# Side-chain substitutions in a minibinder against a Methylobacterium sensor histidine kinase

The target is a sensor histidine kinase from Methylobacterium, possibly just one domain of it.

Target sequence: MVIAALHPFGVEQDHRFKIGGPILRLAPRVALAFALAIHELATNSVKYGSLSLDDGRVIVSWDVADRSGSDRLWFQWQEVGGPRVSRPTRTGFGSRMIERALAQEIGGTAEIEYRPRGIVFTAEAPLAEITRD

Starting minibinder: SLDLEEVLPALLGAISDGGPDEFARRIVRGLSPEELRRRYEAYRRKLDRASSEEEAVRAFQAFLRELRAAQ

In silico complex, binder last:
């Protein structure tokens, strides 16, 4: 399994995670909301997703892109190598909770897509809203 | 097996520019690890018992408010 280091002094690494993106300073309130949302995604993955199988892994990525004259955060949590995902199972409270609660906290959008090979969670938000402290 | 307590700070550090140690100091400064665990377990019980999407969202947001107030 691939291990990634993301900052100058090393990173605690797990071979089941691939993590990549630019260095980005989040406002503490936003960082906390992402932390909790990511924890819920990880908990679900251990129970039902890619992390429930030894060969499963998670790819976490983010980037900043200009849209209509302002920068926006794009964040993705992608699961691969796990059990087959059925599209109709996305009505659970946990999934809708993550989508709704995070979107409200970051002033943007958050959505879980149920692809057969694994879920893809995407969040987008105005950079100005998530970096002000 | 995965240790979420070990992995989560690294993920959060990757998102912030301060690294895992700096991020942890900003996020959990106001609570002891024992207090954080206790509040997290209470939050998890509310999620497990939630009977609607609205209840689950409220539990998540209430827990966030508790964590923010402790900062």
């Amino acid at each position: 399994m691939v291990i990634a280091a993301l900052h100058p002094f090393g990173v605690e690494q797990d071979h089941r995670f691939k993590i990549g993106g630019p260095i980005l300073r989040l406002a503490p309130r936003v960082a906390l909301a992402f932390a909790l949302a990511i924890h819920e995604l990880a908990t679900n993955s251990v129970k039902y997703g890619s992390l429930s199988l030894d060969d499963g892994r998670v790819i976490v990525s983010w980037d900043v892109a200009d849209r209509s004259g302002s920068d926006r955060l794009w964040f993705q949590w992608q699961e691969v190598g796990g059990p087959r995902v059925s599209r109709p199972t996305r009505t659970g409270f946990g999934s809708r909770m993550i989508e709704r609660a995070l979107a409200q906290e970051i002033g943007g959008t958050a959505e879980i897509e149920y692809r057969p090979r694994g879920i893809v969670f995407t969040a987008e938000a105005p950079l100005a809203e998530i970096t002000r402290d | 097996s995965l240790d979420l307590e070990e992995v989560l700070p690294a993920l959060l550090g990757a998102i912030s520019d301060g690294g895992p140690d700096e991020f942890a100091r900003r996020i959990v400064r106001g609570l002891s690890p024992e207090e954080l665990r206790r509040r997290y377990e209470a939050y998890r019980r509310k999620l497990d018992r939630a009977s609607s999407e609205e209840e689950a969202v409220r539990a998540f947001q209430a827990f966030l408010r508790e964590l923010r107030a402790a900062q």

All structures and binding effects described here come from computation, with no measurement behind them.

## 1. R44V+A50L

R44V+A50L ranked far worse than its parent, the starting sequence. Binder R44, in helix 3, had formed a salt bridge with target E40 despite lying near K47, while loop residue A50 only grazed target F93. The variant had no reliable pose. Losing the charge pair or crowding the loop could each be responsible.

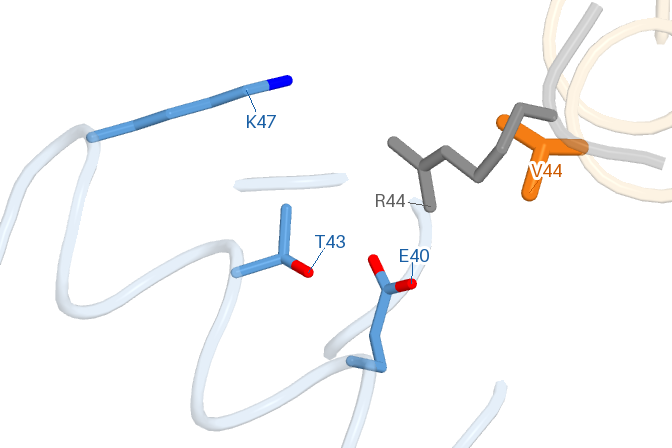
R44V near target E40, T43 and K47, with the old side chain gray, the new one orange and target residues blue. Dashes in these pictures mark polar contacts in a single prediction; a bond that most other predictions lack is treated as absent in the text.

## 2. A56Y+F63Y

The predicted effect of A56Y+F63Y was strongly negative. In helix 4, A56 had rested against target M97 and F63 against target L36. No trustworthy pose emerged. Tyrosine may be too large for the alanine's space, or its hydroxyl may be unwelcome beside L36.

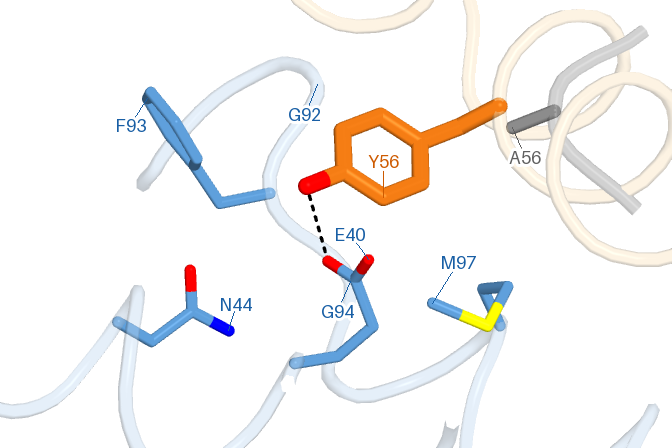
A56Y with target E40, F93 and M97.

## 3. L11M+R68A

L11M+R68A ranked level with the parent, which stayed. Methionine in helix 1 traded leucine's contact with target I38 for A35 and H39. In helix 4, alanine gave up R68's salt bridge to target E105 and hydrogen bond to the R29 backbone, and just brushed L32. Those polar contacts seem dispensable, unless the methionine compensated.

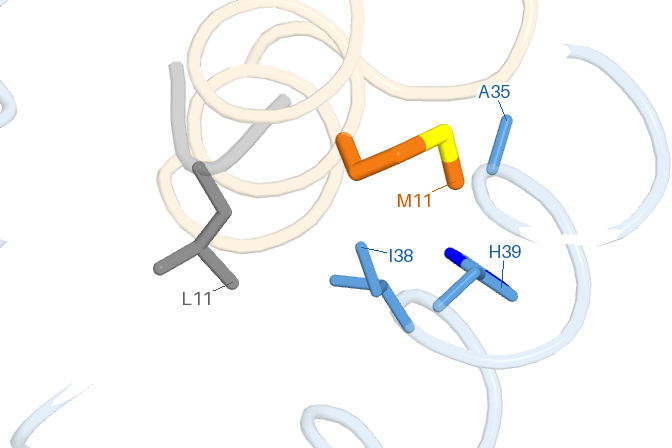
L11M with target A35, I38 and H39, the old binder overlaid on the new pose.

## 4. E53Y+R68W

E53Y+R68W brought no clear predicted change and was not kept. At binder position 53, in helix 4, salt bridges to target R96 and R100 gave way to hydrogen bonds with their backbones and added packing on F93 and M97. W68 lay against target P28, R29 and L32, and the pose shifted. Aromatic packing may have offset the lost charge pairs.

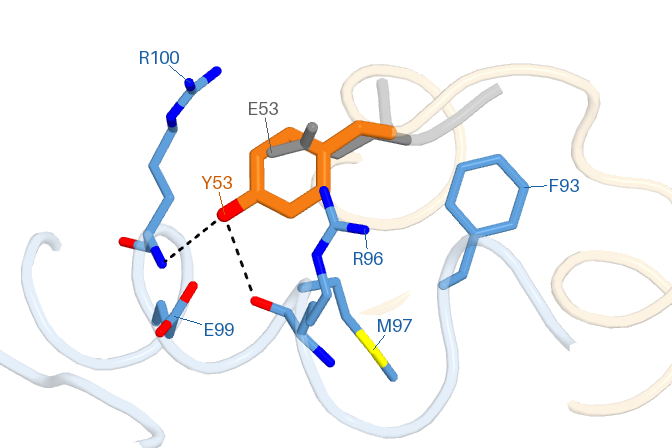
E53Y among target F93, R96, M97 and R100.

## 5. L11V+I15D

With L11V+I15D the modelled interface improved, and this became the parent. Binder V11 packed on target A35 and H39 instead of I38, while loop position 15 had no stable contact before or after. The pose moved, bringing binder L4 onto target F75 and binder F60 onto E40. Methionine had reached A35 and H39 without a gain, so valine's smaller size or the aspartate may have mattered by letting the binder settle differently.

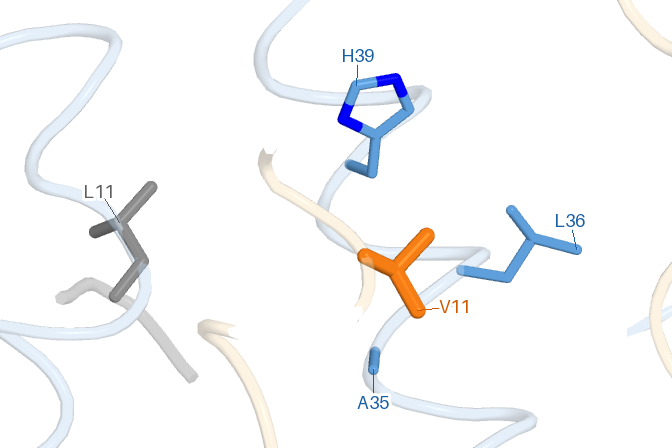
L11V beside target A35, L36 and H39, with the old binder superposed on the new pose.

## 6. E5R+P9R

E5R+P9R gave a predicted gain and was carried forward. In helix 1, E5 had scarcely reached target M1, whereas R5 hydrogen-bonded to the backbone of target I19 and G21 and packed on W62. Arginine suits such a site, with a long aliphatic stem and a tip that donates hydrogen bonds. Position 9 still had no steady contact, but removing proline may have stabilized the helix. Nearby, binder D3 swapped a salt bridge with target R25 for a hydrogen bond to the L24 backbone.

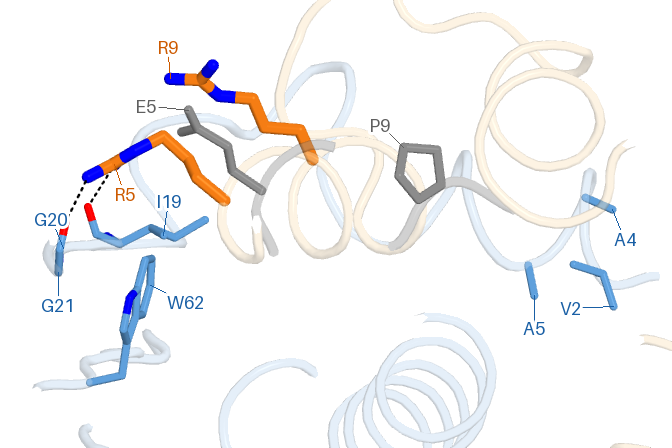
E5R and P9R with target I19, G20, G21 and W62.

## 7. Y40N+Y43R

The modelled interface deteriorated sharply with Y40N+Y43R. These helix 3 tyrosines had combined packing with hydrogen bonding, Y40 to target H39 and Y43 to target E40. N40 only skimmed target L36, and R43 made a salt bridge to E40 without the ring's packing. The pose shifted and binder F60 left target A37. A new charge pair apparently could not replace the aromatic surface.

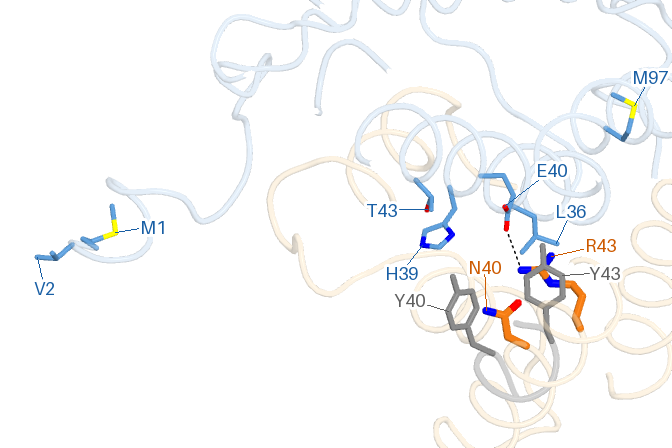
Y40N and Y43R facing target V2, L36, H39 and E40.

## 8. R5F+L67H

R5F+L67H produced a large predicted loss. Binder F5 packed on target I19 and W62 but could not make arginine's hydrogen bonds. In helix 4, H67 still touched target L32, putting a polar ring where leucine had been. The pose changed, and binder R68 lost its hold on target L32 and the R29 backbone. Earlier parents had managed without R5, so the histidine or the phenyl ring's bulk may have contributed.

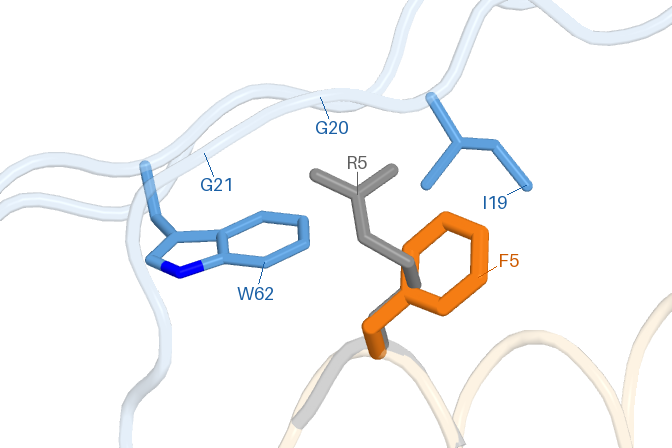
R5F next to target I19, G21 and W62.

## 9. L2I+G13K

The ranking held steady for L2I+G13K, leaving the parent in place. Near the binder's N-terminus, I2 preserved the packing on target A31 and the backbone hydrogen bond with L26. Loop residue K13 added a salt bridge to target D14, where glycine had grazed the target's G10 and V11. Such a pair may be worth little if exposed to water.

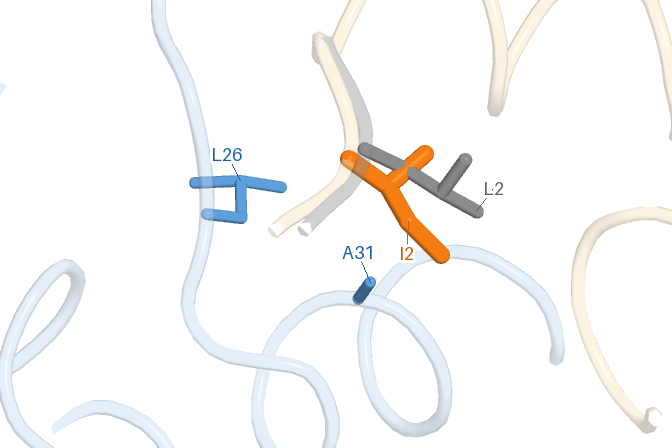
L2I with target L26 and A31.

## 10. G19A+E53D

For G19A+E53D the predicted effect was neutral, and neither was retained. Binder position 19, in helix 2, made no lasting contact either way. The shorter D53 kept the salt bridge to target R96 but lost R100 and F93, again suggesting that glutamate's full set of contacts was unnecessary.

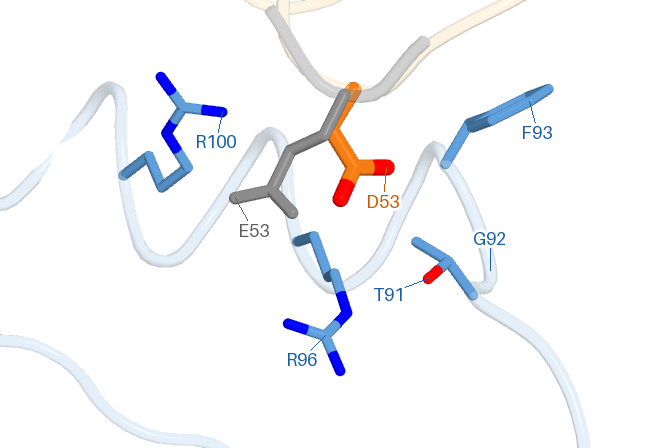
E53D near target F93, R96 and R100.

## 11. I27L+E54D

I27L+E54D ranked better and took over as the parent. The contacts at those positions do not explain why: L27 in helix 2 touched target L32 and A35 more lightly than isoleucine had, and D54 in helix 4 kept the salt bridge to target R100. Elsewhere, binder Y40 gained packing on target I3, and binder Q71 packed on target P28 and hydrogen-bonded to its backbone. A subtle adjustment of the helices could account for this.

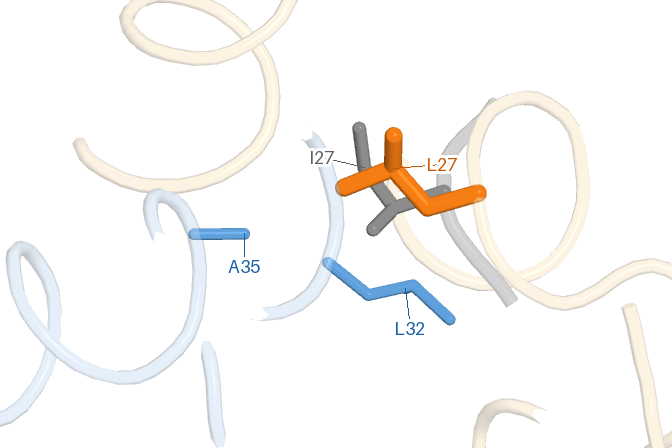
I27L alongside target L32 and A35.

## 12. A14G+G18E

The modelled interface was about as good with A14G+G18E, so the parent remained. Both positions lie in the binder loop after helix 1. Glycine lost A14's faint contact with target H7, and E18 found no steady partner. Neither side chain appeared to contribute much.

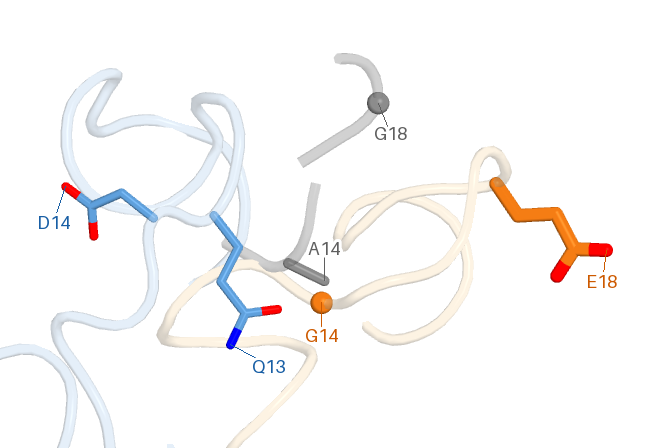
A14G and G18E with target Q13 and D14.

## 13. D3S+D15S

D3S+D15S made no real difference to the ranking and was dropped. In the binder's loops, S3 lost aspartate's packing on target I23 and hydrogen bond to the L24 backbone, and S15 lost the contact that D15 by then made with target V11. Binder E6 picked up a salt bridge to target R25, perhaps compensating.

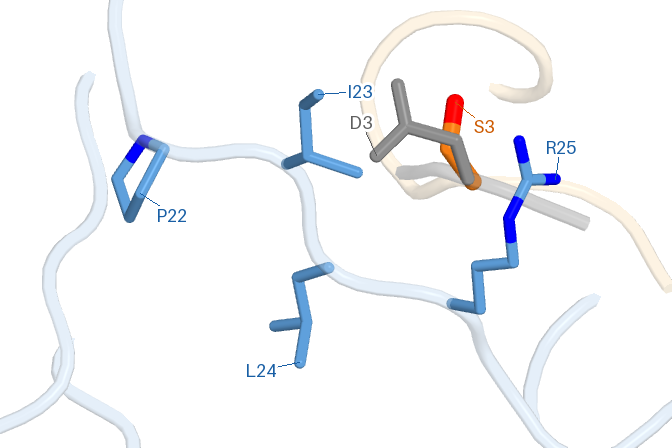
D3S beside target I23, L24 and R25.

## 14. L47D+F60I

The predicted loss from L47D+F60I was severe. L47 in helix 3 had packed on target M97, and F60 in helix 4 had spanned target L36, A37, M97 and A101. Neither replacement held a stable contact. The pose shifted, and binder Y40 and Y43 lost their hydrogen bonds. Aspartate is a poor match for a hydrophobic patch and isoleucine lacks phenylalanine's reach, so either could have unseated the binder.

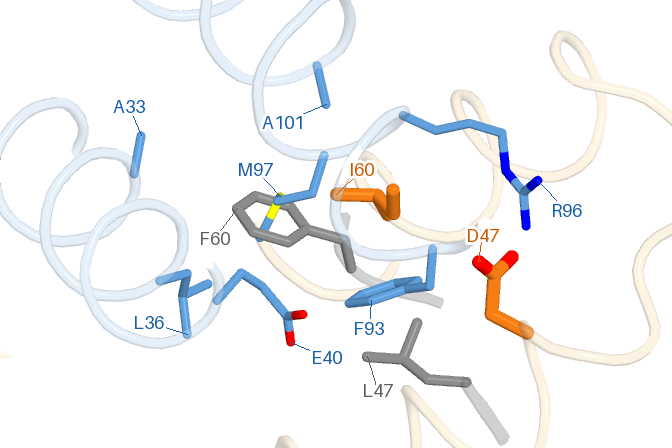
F60I and L47D with target L36, F93, M97 and A101.

## 15. E41K+E53K

E41K+E53K ranked much like the parent and was not adopted. Binder position 41, in helix 3, had no steady contact with either charge. K53 gave up the salt bridges and put a positive charge near target R96, yet packed on R96 and M97. Together with tyrosine and aspartate, this suggests that position 53 tolerates varied chemistry.

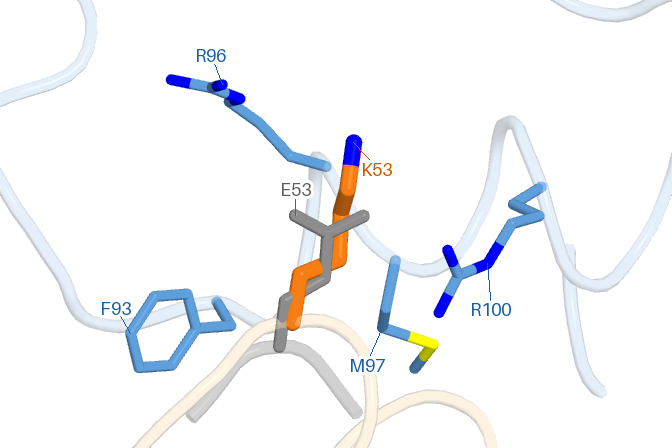
E53K against target F93, R96, M97 and R100.

## 16. D3S+P20L

No predicted gain or loss came from D3S+P20L, and the parent stood. Binder S3 again only brushed target L24 and R25, while position 20 in helix 2 lacked a stable contact as either proline or leucine. This repeat suggests that D3's hydrogen bond was optional.

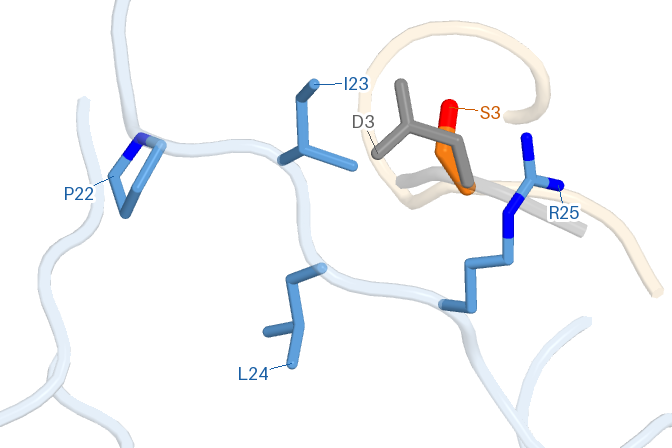
D3S with target P22, I23, L24 and R25.

## 17. V11N+Q71V

The predicted effect of V11N+Q71V was negative. Binder V11 had been packing on target A35, I38 and H39, but asparagine kept only A35. At the C-terminus, V71 lost glutamine's packing and hydrogen bond at target P28 and hardly reached L32. A polar amide probably fits position 11 less well than the hydrophobic residues tried there, though the lost P28 contacts could matter too.

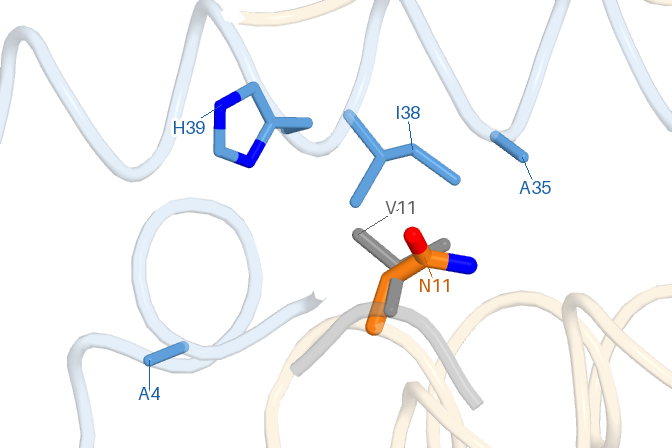
V11N facing target A35, I38 and H39.

## 18. L12V+P20A

L12V+P20A left the ranking essentially unchanged and was not kept. L12 in helix 1 had packed on target F9, F17, I38 and W77. Valine retained only F17 but gained a backbone hydrogen bond with target G10, and binder A20 packed on target L6. These additions may have balanced the lost packing.

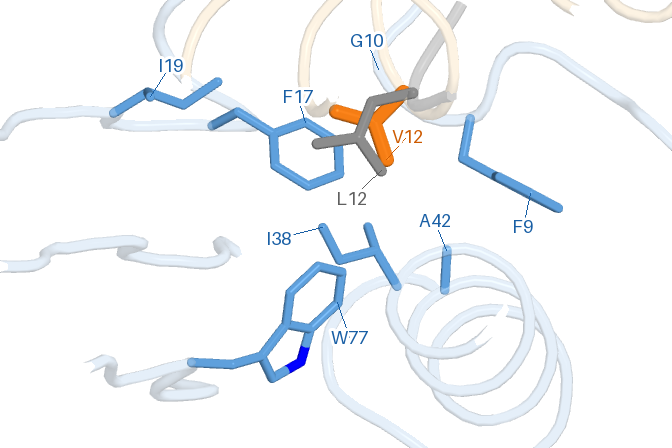
L12V among target F9, G10, F17, I38 and W77.

## What the predictions favor for this target

The best sequence was design 11, which carried E5R+P9R+L11V+I15D+I27L+E54D and ranked far better than the start, with a confidently predicted interface.

Final minibinder: SLDLREVLRAVLGADSDGGPDEFARRLVRGLSPEELRRRYEAYRRKLDRASSEDEAVRAFQAFLRELRAAQ

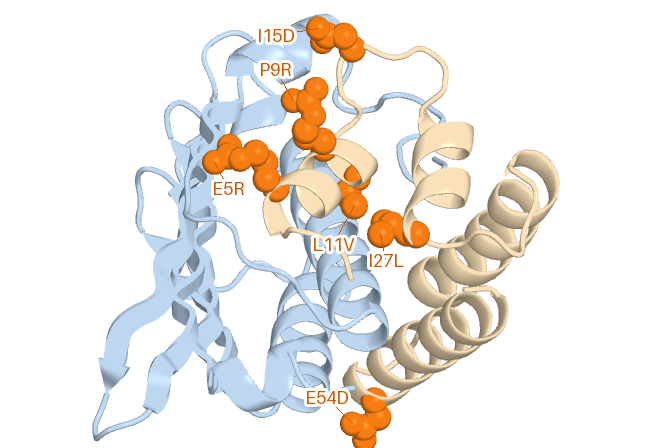
The final complex, with the target pale blue, the binder pale orange and side chains that differ from the start as orange spheres.

The predictions favor hydrophobic and aromatic coverage of the target's helices. Binder L47, A56, F60 and F63 covered the patch around target L36, A37 and M97, while Y40 and Y43 packed on and hydrogen-bonded to target H39 and E40. Keep those side chains, along with R44 opposite target E40 and leucine at 67 against target L32. Substitutions were always paired, so the evidence for any one position is indirect.

On helix 1, the models favor a compact hydrophobic residue at 11 and arginine at 5, which reached the backbone of target I19 and G21. Binder L4, L8 and L12 added packing on the target's strands, although valine was tolerated at 12.

Polar contacts at binder positions 3, 53 and 68 were replaceable, and added salt bridges came with no predicted benefit. The changes to avoid are those seen in the large predicted losses: shrinking the aromatics, putting polar or charged groups against hydrophobic patches, removing the arginines at 5 or 44, and adding bulk at the small positions 50 and 56.